# Fitting a minibinder to an arginine-rich strand of ecotin-like protein 2

The surface this binder covers on Trypanosoma brucei brucei ecotin-like protein 2 is built around an arginine-rich strand, with a shorter strand and several loops nearby. It offers backbone for hydrogen bonding, plenty of positive charge and a few hydrophobic side chains. All structures and binding outcomes here are computed predictions, not measurements.

Target sequence: MTDRPPTLADFKAPYPEPGPDQTCCIILLEEKPDEEENYRVELIPGRVMEDGLATGTVSGVVREEVIHGWGYSYYVVEMEPLVTTRRSIRSFHRPTRFVPVPTKHFIRYNSQLPVVVYLPHNTELRYRVWTPIDMQKVEPTEPEGLLKIEERAG

Starting binder, 80 residues: GLVAARLYIVRGDGKIREIIDLEIDESMLYDFHIGEPAAVDDVALNNQIADTYYHRILSVDIDESDPPSLTLKLLYLRKN

The predicted pose of the binder on its target:
């Protein structure tokens, strides 16, 4: 590790510069065996709210974009614009709460490329790695008439 | 209940640049201490924080009358 967080300059592909109202987040995924089959990454944008108040919903989407000519994906988060109605003061003895956008957005797990996500200001990005536990067989249900036909005489 | 709070925002020169009047929950009356950070948030209707302005607390005055009130002097540091 180079003792600093990654930046876009660390990569050869021409990821676009963030706009003036954007922040860029970079996720470096650990290489895993058979990773594209065994794992998925959930991108979780959201907003910070005052704790202890009625829960609202957070609206936003994640768009997938491709670097022109390279074929590498990056992601752009778009959030519903906020209309401020009040000001508050917060001490750091009181918690805030992260509220995720409710629509889940999954991407493939590929450790060979960075996951590059552009966020509006006032938006926090979290992520979660998913893996299946097991695969289970589902036995077919027989119609009642077929069950009688297939019932054993013994 | 709610308690009135008045914030005096200063910068490095010590001159008052902004006065903010707002209400806080009375349980917060004693949450603010000299030298600690405090944040002024612009808050949307569903309690989402749109912008945060970080400060250091320079002074705390609590008027314990009925109803009580709070006065803070805040050194502006940065916007998030």

The binder's third strand runs along the target's T85–S91 strand, pairing backbones through binder residues A39, D41 and V43. The binder's E18 and D42 form salt bridges with target R87, its D41 with R90, and its D31 with R94. Further along, a binder loop carrying Q48 and I49 lies against the target's R47–M49 strand.

## Trial 1: D31E/V43S/L45E/Q48Y

Predicted affinity for D31E/V43S/L45E/Q48Y comes out about level with the start, which remains the running best. Binder Y48 trades the glutamine's hydrogen bond to target R47 for bonds to T55 and the G56 backbone. The binder's S43 preserves the strand pairing and E31 keeps the salt bridge, but A50 loses its hold on target L82 and N122. Gains and losses may simply cancel.

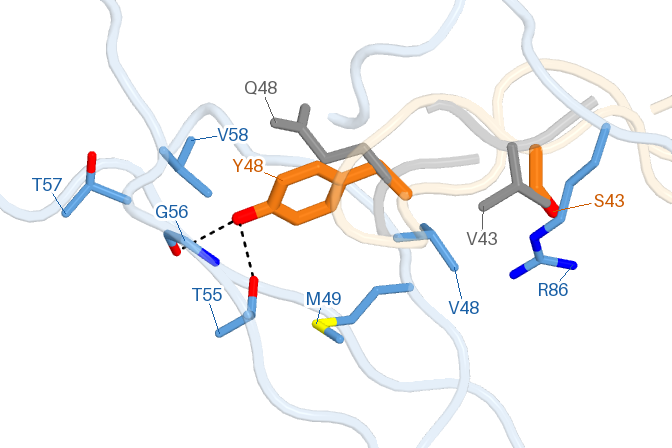
Q48Y and V43S near target M49, T55, G56 and R86, with old side chains gray, new ones orange and target residues blue. Here and below, any dashes link polar atoms that lie close in one sampled model; the discussion ignores those that don't recur across predictions.

## Trial 2: F32I/D42Y/Q48N/I49V

Were the binder to take on F32I/D42Y/Q48N/I49V, the predicted result would be weaker binding, so the start stands. The model cannot place this variant reliably, leaving only the old contacts to reason from. Binder F32 rests on target I89, R90 and S91, and D42 pairs with target R87. Losing the ring or the charge could hurt, though neither swap is isolated.

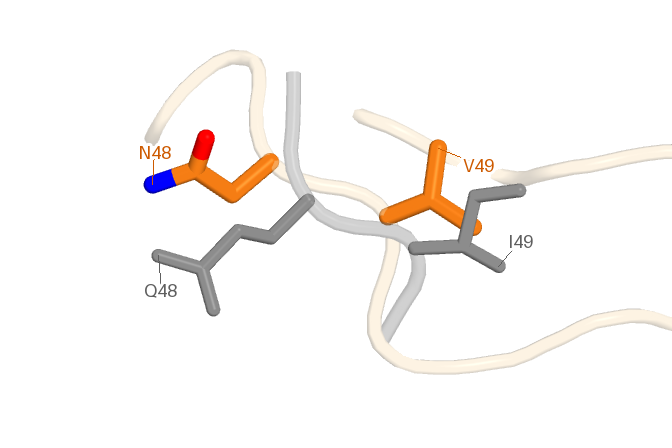
Q48N and I49V, with the old binder superimposed on the new pose.

## Trial 3: E36D/A44D/Q48N/A50V

By the model's reckoning, E36D/A44D/Q48N/A50V is a weaker binder than the running best, and it is dropped. Its position on the target is uncertain. Shortening binder E36 and Q48 might break their hydrogen bonds to target H93 and R47, while A44D puts a charge where alanine meets the target's hydrophobic L82.

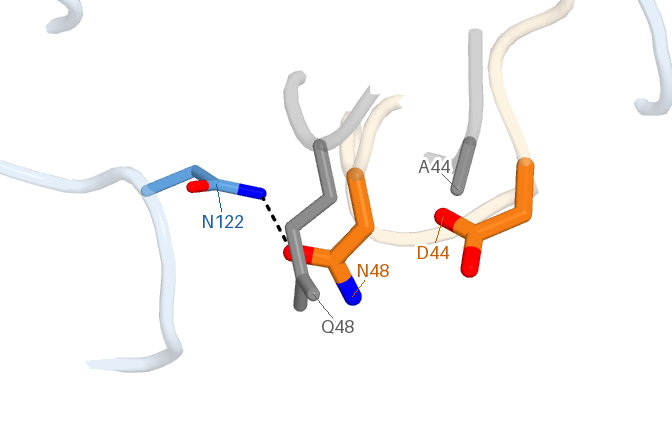
Q48N and A44D with target N122, the old binder overlaid on the new pose.

## Trial 4: L22V/A39V/V40I/L45E

With L22V/A39V/V40I/L45E, the binder is predicted to hold the target far more tightly, and this becomes the running best. Binder I40 settles against target R87 and I89, which valine only grazes. Binder V39 retains the backbone bond to target R90 and shifts its packing from F92 to that arginine.

Both bring larger, β-branched side chains to the pairing strand, which plausibly improves the fit. The binder's V22 and E45 hardly reach the target, and its E18 salt bridge is lost. Still, the swaps arrive together, and none can claim the gain alone.

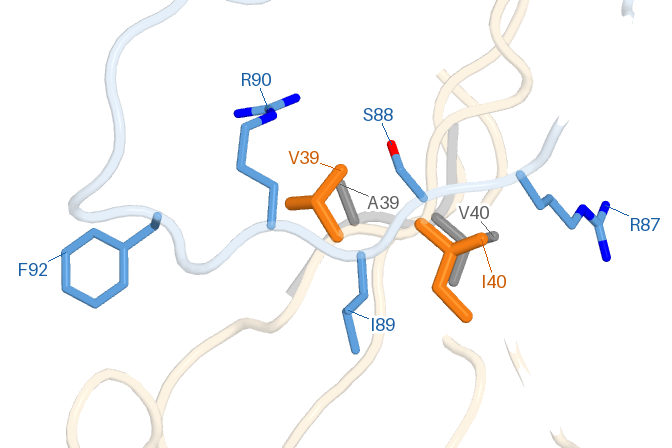
A39V and V40I beside target R87, S88, I89, R90 and F92.

## Trial 5: V3I/N47G/Q48A/A50V

Computed affinity goes up with V3I/N47G/Q48A/A50V, and all four swaps are carried forward. The binder loop gives up hydrogen bonds to target R86 and R47, yet G47 still pairs with the backbone of target E50, and A48 still touches target M49 and L82. Binder V50 stays on L82 and adds a backbone hydrogen bond to target N122, while I3 makes no lasting contact. Smaller side chains may let the loop seat better. A50V is also in the weaker variant of trial 3, so it guarantees nothing by itself.

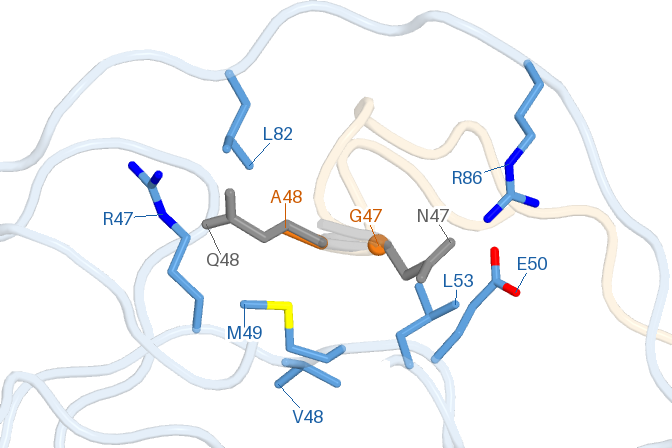
N47G and Q48A among target R47, M49, E50, L53, L82 and R86.

## Trial 6: V39A

Reverting through V39A would leave predicted binding about unchanged, so valine stays. Alanine loses the packing against target R90 but keeps the backbone bond. That suggests the backbone matters most here, and that valine at this position is unlikely to explain trial 4 alone.

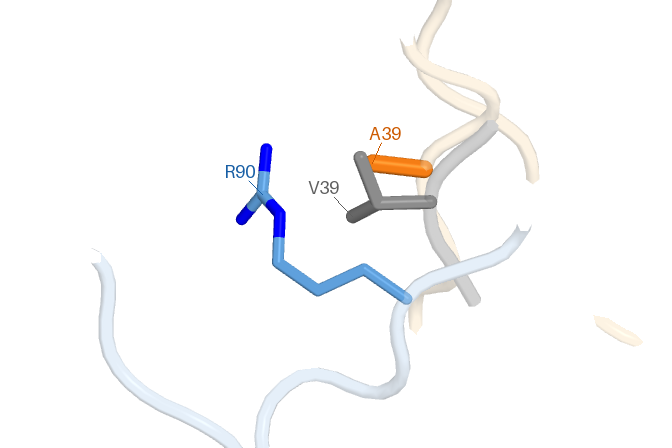
V39A next to target R90.

## Trial 7: M28L/V39Q/V43L/I49Y

The model rates M28L/V39Q/V43L/I49Y about as good a binder as the running best, which is retained. Binder Y49 spreads onto target V48, E50 and R90 and hydrogen-bonds to that arginine, while binder L28 packs against R94 instead of R90. The binder's Q39 and L43 maintain the strand pairing. The extra contacts bring no net predicted benefit.

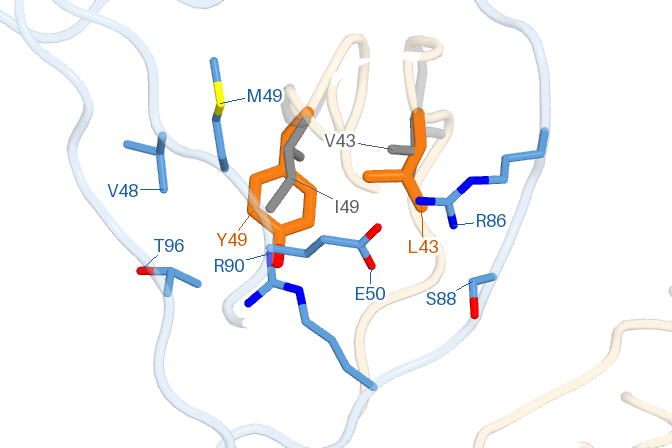
I49Y and V43L with target V48, M49, E50, R86, R90 and T96.

## Trial 8: V39E/V43L/I49E/V50Y

With V39E/V43L/I49E/V50Y, modelled binding is far weaker, and the swaps are discarded. No dependable complex emerges. Since V43L is tolerated in trial 7, suspicion falls on the others. Glutamate at binder position 49 replaces a hydrophobic contact with target M49, close to the target's acidic E50, and tyrosine may be too bulky against target L82.

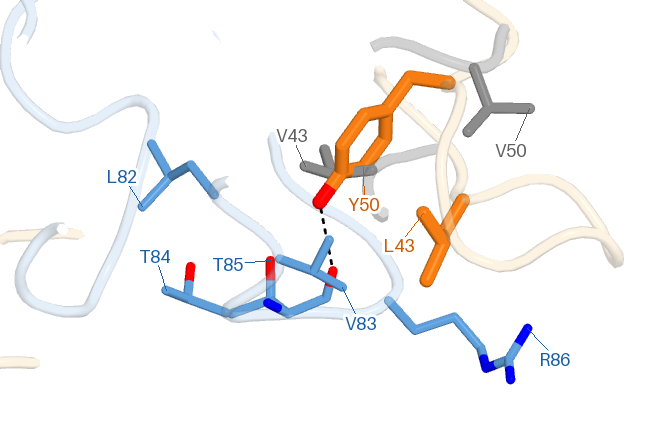
V43L and V50Y by target L82 through R86, the old binder overlaid on the new pose.

## Trial 9: D41Q

Predicted affinity is essentially flat for D41Q, and aspartate is kept. The salt bridge to target R90 becomes a hydrogen bond, and the backbone bond to target S88 survives. The charge here seems dispensable, at least when a polar side chain replaces it.

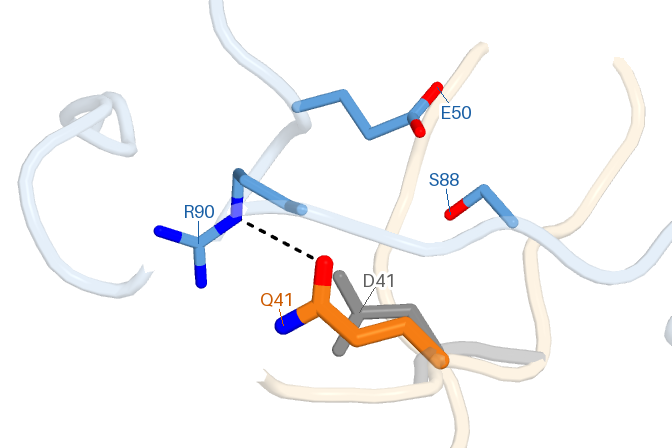
D41Q with target E50, S88 and R90.

## Trial 10: I24Y

Giving the binder I24Y yields a slight improvement in predicted binding and a new running best. The tyrosine, on the binder's second strand, lies against target I89, which isoleucine scarcely reaches. Nearby, binder V22 gains contact with target S88 and I89, and binder E23 forms a backbone bond with R87. The second strand seems to engage more closely, although binder I20 and I40 lose some packing.

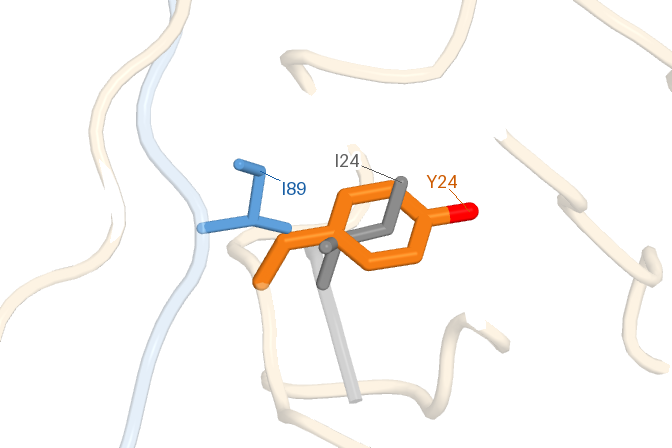
I24Y beside target I89.

## Trial 11: S27Y/I40A/V43K/A44H

In the model, S27Y/I40A/V43K/A44H is a far weaker binder than the running best, and it goes no further. Binder Y27 loses the serine's hydrogen bonds to target R94. Binder K43 gains a salt bridge with target E50, but sits near the positive R94 and no longer bonds to T85. The binder's A40 and H44 both touch the target, so the lost bonds and charge repulsion are the likelier causes.

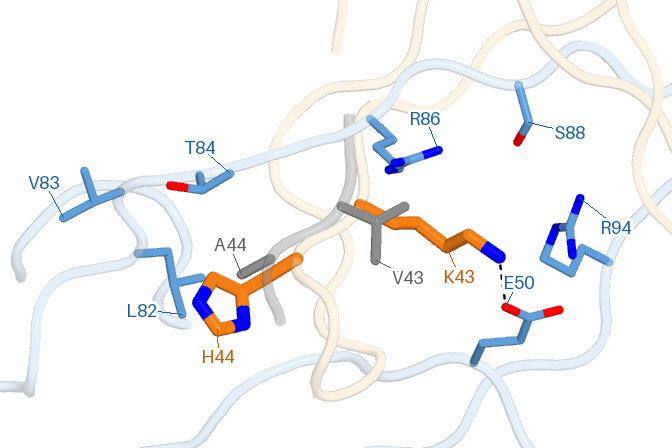
V43K and A44H near target E50, L82, R86 and R94.

## Trial 12: L7D/V39A/I40V/A48N

Carrying L7D/V39A/I40V/A48N, the binder is expected to bind far less tightly, so the running best holds. Aspartate at binder position 7 abandons the leucine's contact with target I89, and binder Y24 comes off that residue too. Binder N48 reaches target R47 and the T57 backbone but leaves M49. Poorer hydrophobic cover is a reasonable explanation, even though binder V40 does meet I89.

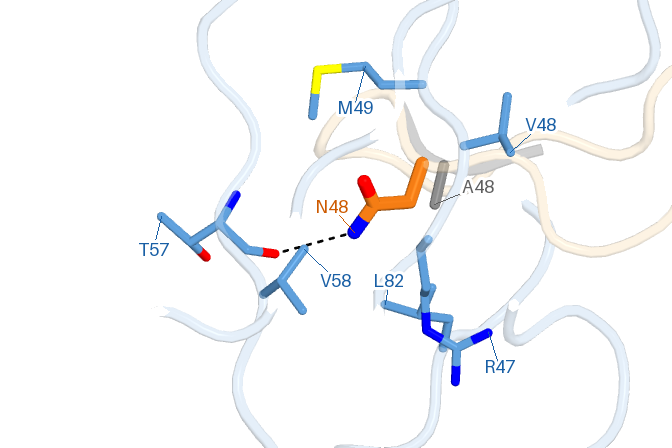
A48N with target R47, M49, T57 and L82.

## Trial 13: F32R/E36H/I49M/V50T

Computed affinity falls sharply for F32R/E36H/I49M/V50T, which is set aside. The predicted arrangement is too uncertain to read new contacts from. F32R puts a positive charge where the ring lies against target I89 and R90, and V50T makes the contact with target L82 more polar. Either could be costly, as could the other swaps.

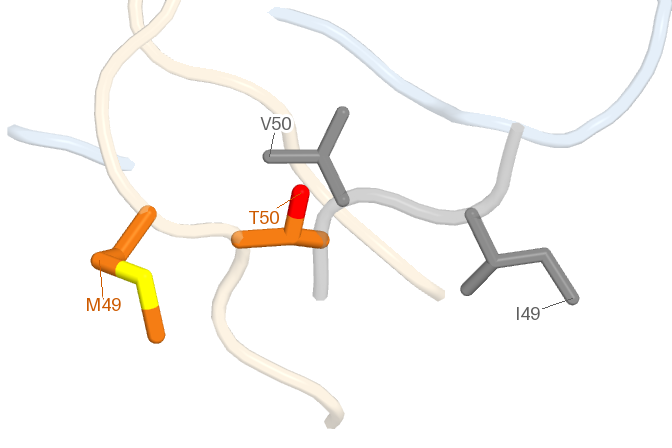
I49M and V50T, with the old binder superimposed on the new pose.

## Trial 14: E23A/V39A/V43L/V50A

Adopting E23A/V39A/V43L/V50A would mean a large loss of predicted binding, so nothing is carried forward. The model finds no convincing placement. V39A and V43L are tolerated in earlier trials, which points toward E23A or V50A. However, binder E23 bonds to target R87 and I89 through its backbone, as alanine also could, and A50 is present in the starting binder. The contacts do not explain so large a drop.

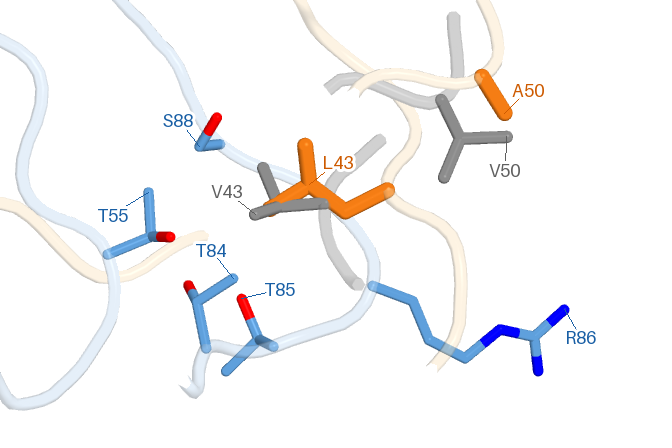
V43L and V50A with target T55, T84, T85, R86 and S88, the old binder overlaid on the new pose.

## Trial 15: M28L/D31E/V39A/V43L

By the model's estimate, M28L/D31E/V39A/V43L binds about as well as the running best, which stays in place. Binder E31 keeps the salt bridge to target R94 and adds a hydrogen bond to S91, while binder L28 holds R94 but not R90. Backbone pairing persists at binder positions 39 and 43, further suggesting that those swaps alone do not account for trial 14.

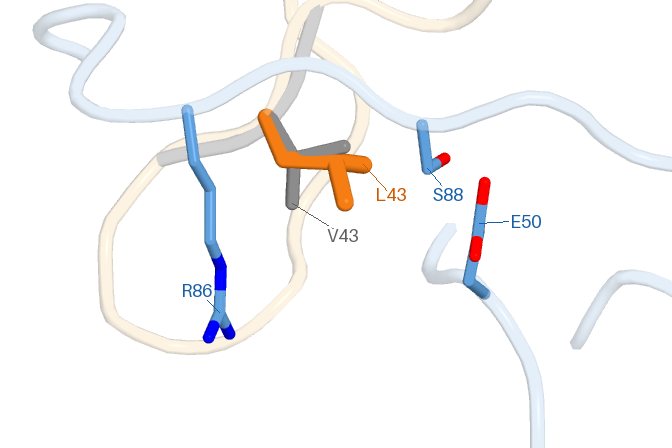
V43L beside target E50, R86 and S88.

## Trial 16: V22L/D31S/D41Q/A44M

With V22L/D31S/D41Q/A44M, the predicted grip on the target is far looser, and the running best is unchanged. There is no trustworthy structure to inspect. D41Q is neutral alone, but here D31S also removes the acid facing target R94, and losing both salt bridges may be too much. Methionine could also crowd target L82.

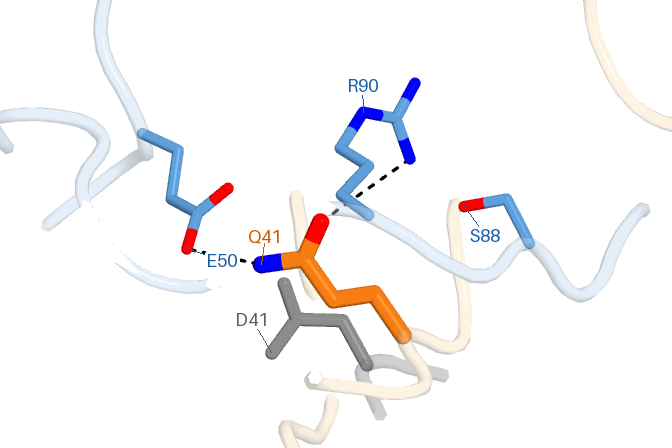
D41Q near target E50, S88 and R90.

## The final design

The best design overall comes from trial 10 and is predicted to bind far better than the start, with a confidently modelled interface. It carries V3I/L22V/I24Y/A39V/V40I/L45E/N47G/Q48A/A50V.

Final sequence: GLIAARLYIVRGDGKIREIIDVEYDESMLYDFHIGEPAVIDDVAENGAIVDTYYHRILSVDIDESDPPSLTLKLLYLRKN

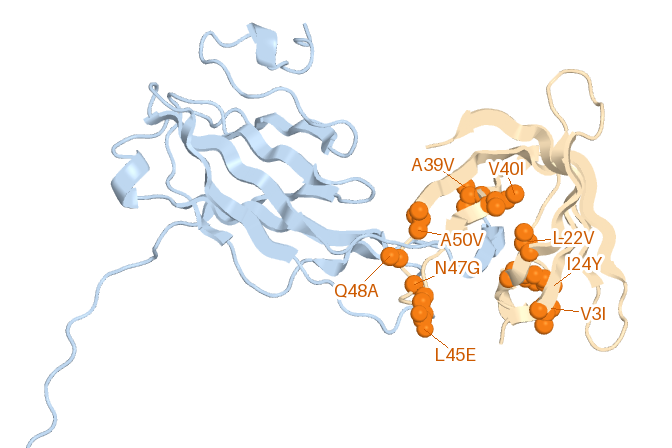
The whole final complex, with the target pale blue, the binder pale orange and side chains that differ from the start as orange spheres.

## What this target wants

The predictions favor a binder that pairs backbone with the target's T85–F92 stretch through positions 23, 37, 39, 41 and 43, and with target E50 and V48 through positions 47 and 49. Some of these side chains have latitude: position 39 accepts alanine, valine or glutamine, 41 aspartate or glutamine, and 43 valine, leucine or serine.

Around that framework, they favor hydrophobic or aromatic residues at binder positions 7, 22, 24 and 32 to cover target I89, and isoleucine at 40 belongs to the set with the largest gain. The patch around target M49 and L82 appears to suit small binder residues at 44, 47 and 48, isoleucine or tyrosine at 49, and valine at 50. Acids at binder positions 31 and 42 complement target R94 and R87, with serine at 27 also bonding to R94.

The predictions argue against charges at binder positions 7, 32, 43, 44 and 49, asparagine at 48, and bulky residues at 27, 44 and 50. Each of these appears only alongside other swaps, so those warnings remain inferences.